The target is a ribonuclease H-like domain-containing protein from a Nitrospinota bacterium.

Target sequence: MEIDFFKKPGENAAPKKRVVVFDIETRLGADEVGGWGNKHLMRVAVAVAHDSLDGSFKVFYEEQAKELIALLKCADLVVGYNIRNFDYAVLRPYTDEQLEKTLPTFDLCEEVEKILRFRLKLDSIAQSTLGVGKSADGLQSLKWVKEGKLDLVRDYCIQDVKVTLDVFNYALENKKLFYADKSGKKKEIPAAWDLAPRYRRG

Starting nanobody, numbered sequentially along its chain: QVQLQESGGGLVQPGGSLRLSCAASGDTSGILSAGWYRQSPGKQRELVATIFESGMTLHVYSVKGRFTISRENAKNAWYLQMNSLKPEDTGVYYCHALILNSPASWGQGTQVTVSS

Every structure and binding outcome here comes from computation, not measurement.

Problem: The first candidate carries M56L in CDR2 and A104P in CDR3. The binder's Met56 rests against the target's Trp144, Asp155 and Tyr156, while Ala104 grazes the target's Gly55. How does computed binding respond?

Solution: It goes up, and both edits are kept. Leu56 holds the same contacts and adds the target's Leu152, while the binder's Thr57 gains backbone hydrogen bonds to the target's Ser135 and Gln159. Pro104 still only grazes Gly55. Branched leucine may seat CDR2 better, although proline could also help by stiffening CDR3.

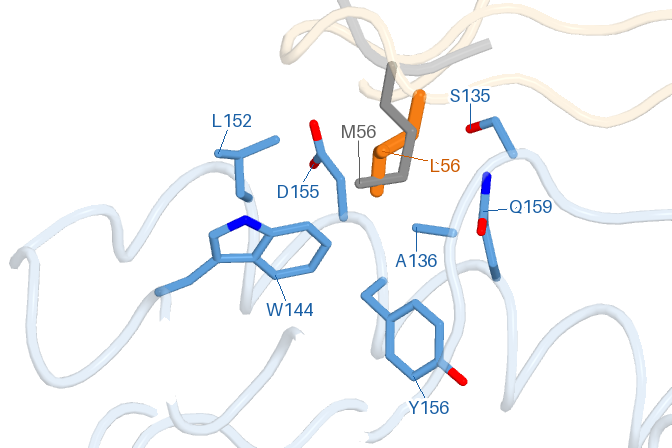
M56L near the target's Trp144, Leu152, Asp155 and Tyr156, with the old side chain gray, the new one orange and target residues blue. Each close-up shows one of several predicted models, with close polar atoms joined by dashes; the text follows the consensus of the predictions, so the two can differ.

Problem: The next candidate combines L32T in CDR1 with L58I in CDR2. The binder's Leu32 leans on the target's Ile158, and Leu58 lies against its Lys134 and Lys162. What happens?

Solution: The modelled interaction gets weaker, so neither edit stays. Thr32 only brushes the target, and Ile58 shifts to its Gln159. The binder's Tyr37 loses a hydrogen bond to Lys162, and Leu56 leaves the target's Trp144 and Leu152. Smaller, more polar threonine may cover Ile158 poorly, but the edits are not tested apart here.

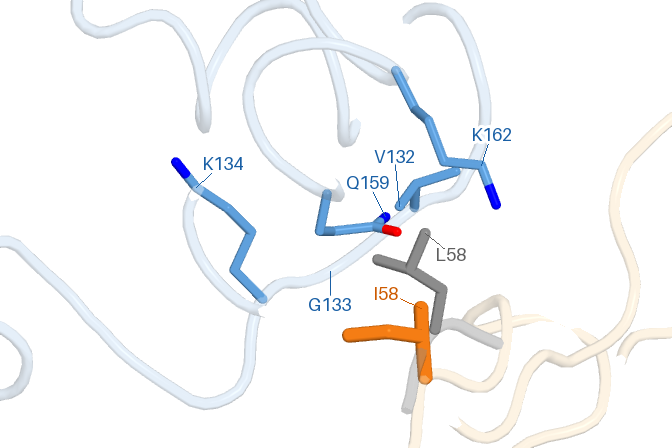
L58I beside the target's Lys134, Gln159 and Lys162.

Problem: The binder's Ser102, in CDR3, lightly touches the target's Gly55 and Ser56. What does S102R do?

Solution: Computed binding stays about level, and the edit is not adopted. Arg102 just skims Ser56, so its long, charged side chain apparently finds no partner.

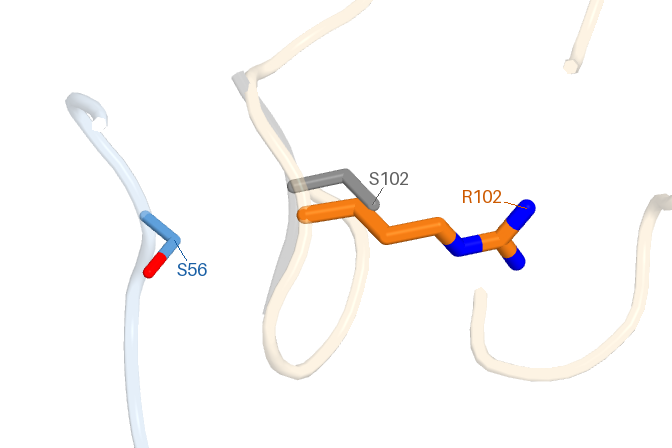
S102R near the target's Ser56.

Problem: Consider L32Y with T57S. The binder's Leu32 contacts the target's Ile158, and the backbone of Thr57 hydrogen-bonds to its Ser135 and Gln159. How does this pair fare?

Solution: Computed binding goes down sharply, and the pair is dropped. Tyr32 and Ser57 keep those same contacts, which leaves the fall unexplained. Tyrosine may be too bulky, or serine may support the loop less well than branched threonine.

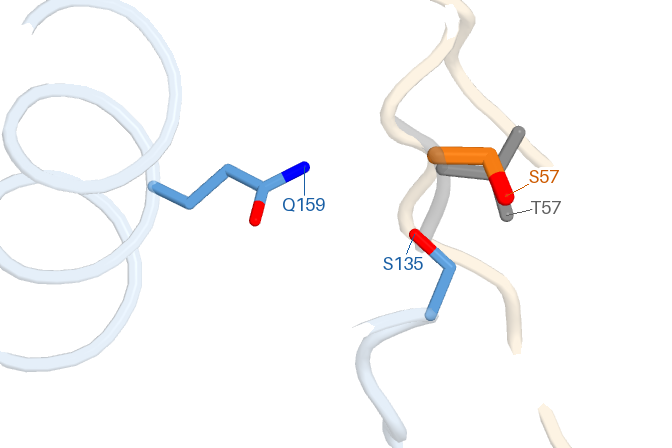
T57S with the target's Ser135 and Gln159.

Problem: This candidate has L56N and P104T. The binder's Leu56 nestles among the target's Trp144, Leu152, Asp155 and Tyr156, while Pro104 brushes its Gly55. Which way does the prediction move?

Solution: The modelled interaction gets much weaker, so both edits are discarded. Asn56 keeps just a faint contact with Leu152, and Thr104 grazes the target's Gly55 and Phe57. The binder's Phe52 and Ser54 also lose some of their hold. A polar amide probably suits this largely hydrophobic patch poorly, though losing proline may matter too.

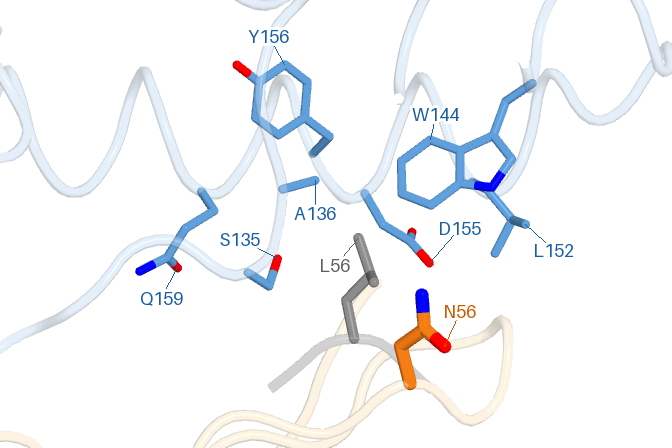
L56N among the target's Trp144, Leu152, Asp155 and Tyr156.

Problem: F52Y and T57I both lie in CDR2. The binder's Phe52 covers the target's Asp155, Ile158 and Gln159, and Thr57 bonds through its backbone to Ser135 and Gln159. What is the result?

Solution: Computed binding goes up, making this the best design so far. Both positions keep their contacts, and the binder's Glu53 gains a backbone hydrogen bond to Asp155. Tyrosine preserves the ring and isoleucine preserves threonine's branching near the backbone, so the loop may simply settle better. Neither edit can be credited alone.

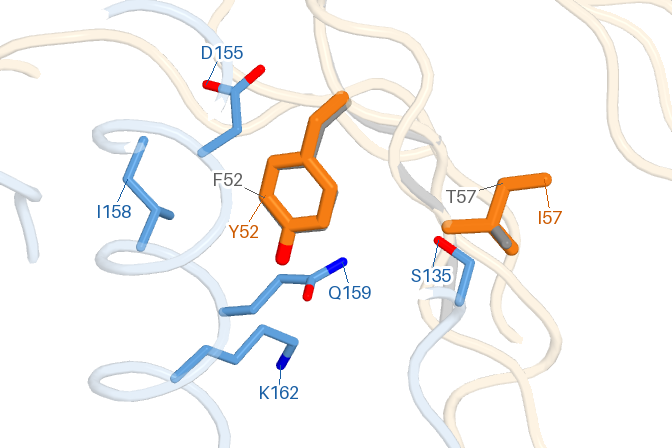
T57I and F52Y with the target's Ser135, Asp155, Ile158 and Gln159.

Problem: Now Y52F comes with L98S in CDR3. The binder's Tyr52 lies over the target's Asp155, Ile158 and Gln159, and Leu98 meets its Phe57. What follows?

Solution: The modelled interaction gets weaker, and the candidate is set aside. The new residues have the same partners, and the binder's Pro104 sits closer to the target's Gly55, so the contacts offer no clear cause. Serine may be too small beside Phe57, or the tyrosine hydroxyl may be missed.

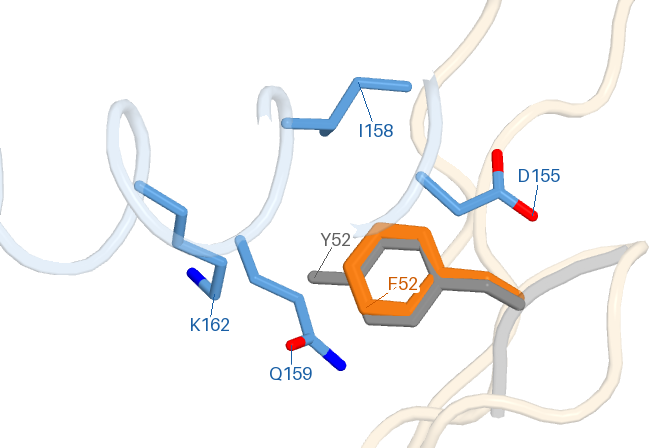
Y52F over the target's Asp155, Ile158 and Gln159.

Problem: N101R and P104T both alter CDR3. The binder's Asn101 forms a backbone-to-backbone hydrogen bond with the target's Phe57, and Pro104 skims its Gly55. What does the model make of them?

Solution: Computed binding falls steeply, and neither edit is kept. Arg101 retains the bond and reaches the target's Met1 and Ile3, while Thr104 still skims Gly55. The binder's Ile57 loses a hydrogen bond to the target's Ser135. Both candidates with P104T fare badly, which suggests, without proving, that proline helps shape the loop.

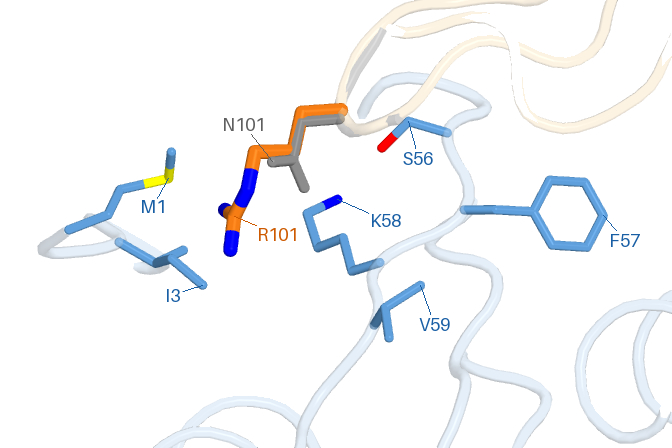
N101R near the target's Met1, Ile3 and Phe57.

Problem: In the best design so far, Leu58 sits against the target's Val132, Lys134 and Val163. What comes of L58S alone?

Solution: Computed binding hardly moves, and leucine stays. Ser58 only brushes the target's Gly133 and Gln159. The binder's Leu56 loses touch with Trp144 and Leu152, and Ile57 gives up its bond to the backbone of Ser135. These particular contacts seem to count for less than the structure suggests.

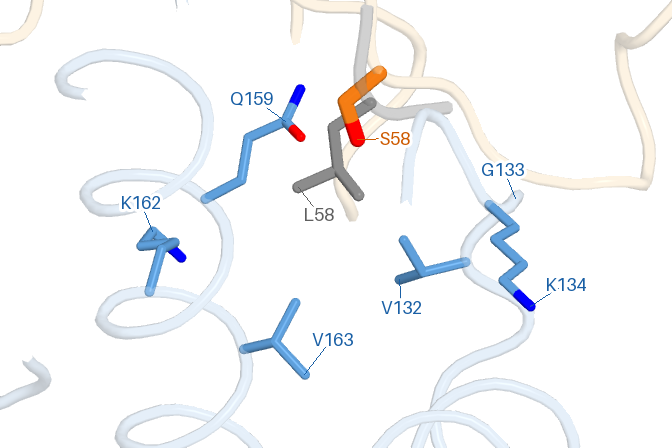
L58S near the target's Val132, Gly133, Lys134, Gln159 and Val163.

Problem: Y52F is now paired with L98W. The binder's Tyr52 rests on the target's Asp155, Ile158 and Gln159, and Leu98 on its Phe57. How does this candidate compare?

Solution: The modelled interaction is essentially unchanged, so the edits are not carried forward. Phe52 keeps the ring's contacts, and Trp98 spans the target's Phe57 and Lys162, while the binder's Leu58 leaves Lys134. With Phe52 present in both candidates, tryptophan does better than serine at position 98, perhaps because it covers more surface.

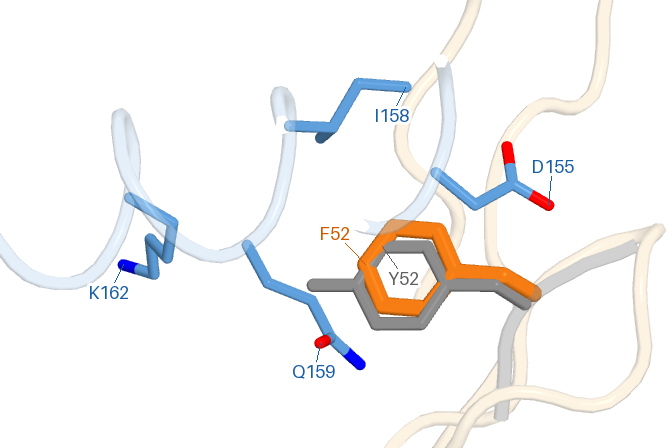
Y52F with the target's Asp155, Ile158, Gln159 and Lys162.

Problem: The binder's Leu58 contacts the target's Val132, Lys134 and Val163. What does L58I do by itself?

Solution: Computed binding holds about steady, and leucine remains. Ile58 moves to the target's Gln159, which also gains a hydrogen bond from the binder's Tyr52. Glu53 loses its bond to Asp155, and Leu56 leaves Trp144 and Leu152. Position 58 looks tolerant, pointing to L32T as the likelier cause of the earlier decline, though the background has since changed.

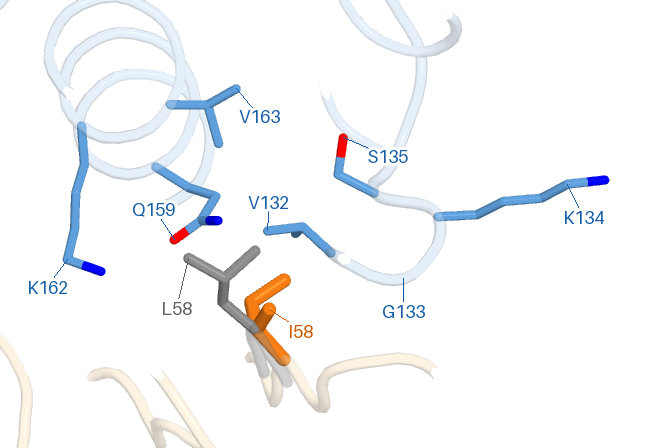
L58I near the target's Val132, Lys134, Gln159 and Val163.

Problem: Take I57L with I99M. The binder's Ile57 makes backbone hydrogen bonds to the target's Ser135 and Gln159, and Ile99, in CDR3, grazes its Phe57. What is the effect?

Solution: Computed binding goes down, so both isoleucines stay. Leu57 bonds only to Gln159, and Met99 remains marginal. The binder's Leu56 and Leu58 lose the target's Leu152 and Val163, respectively. Like serine, leucine lacks a branch next to the backbone, which may help hold this stretch extended, but I99M could also contribute.

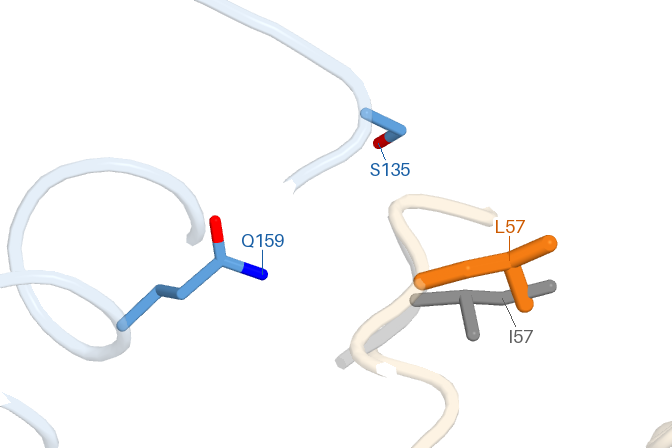
I57L beside the target's Ser135 and Gln159.

Problem: Another candidate brings L32K and L100E. The binder's Leu32 touches the target's Ile158, and Leu100, in CDR3, touches its Val59. How do the charges fare?

Solution: The modelled interaction gets far weaker, and both edits are rejected. The prediction cannot place the binder reliably, so no new contacts can be described. Each edit sets a charge against a hydrophobic partner, and shedding water there is probably costly.

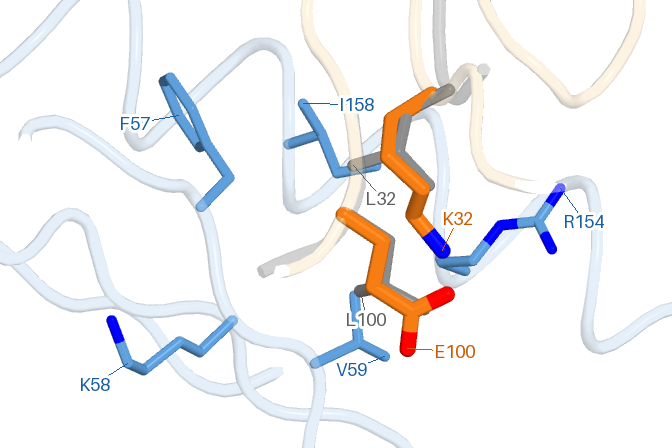
L32K and L100E, overlaid on the earlier design's pose, near the target's Val59 and Ile158.

Problem: The binder's Leu98 rests against the target's Phe57. What happens with L98E alone?

Solution: Computed binding goes up, and the edit is kept. Glu98 still contacts Phe57, and the binder's Leu100 now also meets the target's Lys58. Glutamate's carbon stem may preserve the packing while its charge suits the target's Lys162, which tryptophan reached from here. No salt bridge appears, however, so that reason is tentative.

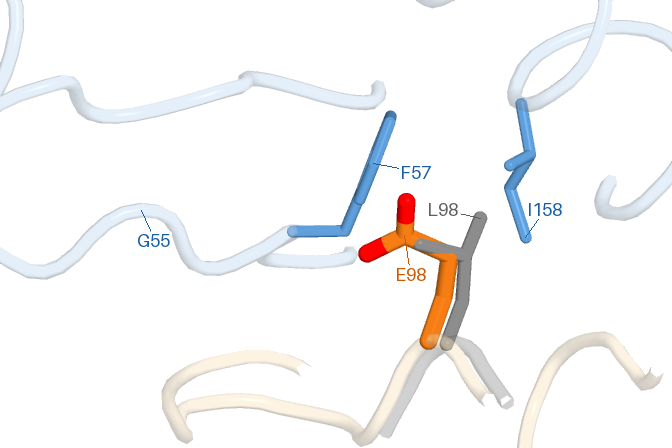
L98E near the target's Gly55, Phe57 and Ile158.

Problem: This candidate joins S54L in CDR2 with L100S. The binder's Ser54 touches the target's Asp151, Leu152 and Asp155, hydrogen-bonding to Asp155 through both backbone and side chain. Leu100 lies along the target's Lys58 and Val59. What changes?

Solution: The modelled interaction gets weaker, and neither edit stays. Leu54 keeps the backbone bond but has no hydroxyl to offer Asp155, and Ser100 merely brushes the target's Phe57. The binder's Leu32 gains contact with Val59, while Leu58 loses Lys162. Either the lost hydrogen bond or the lost packing could be responsible.

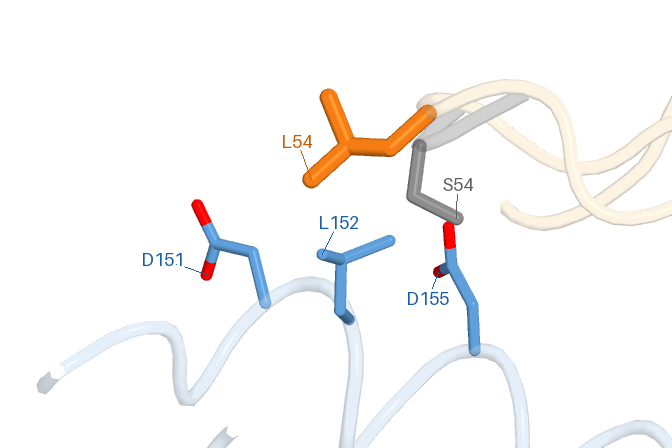
S54L with the target's Asp151, Leu152 and Asp155.

The best design overall carries F52Y, M56L, T57I, L98E and A104P. Its computed binding is far above that of the start, and its interface is predicted with confidence.

Final sequence: QVQLQESGGGLVQPGGSLRLSCAASGDTSGILSAGWYRQSPGKQRELVATIYESGLILHVYSVKGRFTISRENAKNAWYLQMNSLKPEDTGVYYCHAEILNSPPSWGQGTQVTVSS

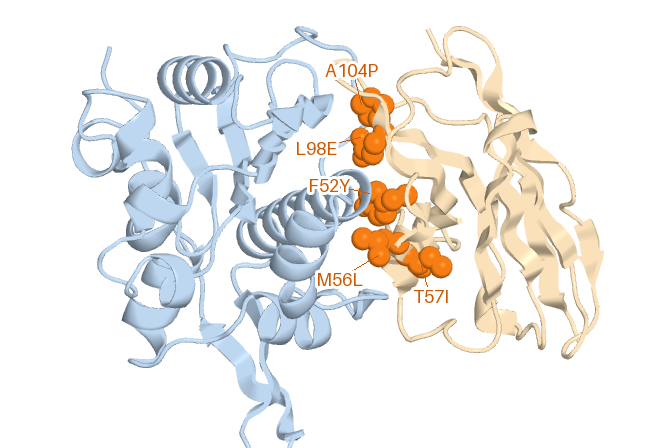
The final complex, with the target pale blue, the binder pale orange and the side chains that differ from the start as orange spheres.

Against this target, the predictions favor a CDR2 fitted to the helix around Asp155. That means an aromatic ring at binder position 52, Glu53 for a salt bridge to the target's Arg154, a small hydrogen-bond donor at 54 and leucine at 56. An isoleucine or threonine at 57 appears to support backbone pairing with the target's Ser135, which the binder's His59 and Tyr61 continue at Gly133 and Gly131.

Elsewhere, the predictions favor binder leucines at 32 and 100, facing the target's Ile158 and Val59, along with Glu98 and Pro104. The binder's Asn101 pairs with the backbone of the target's Phe57, and framework Tyr37 bonds to its Lys162. Binder positions 58 and 102 seem tolerant. Polar or charged replacements at 32, 56 and 100, and threonine at 104, look best avoided, although each was tried only alongside another edit.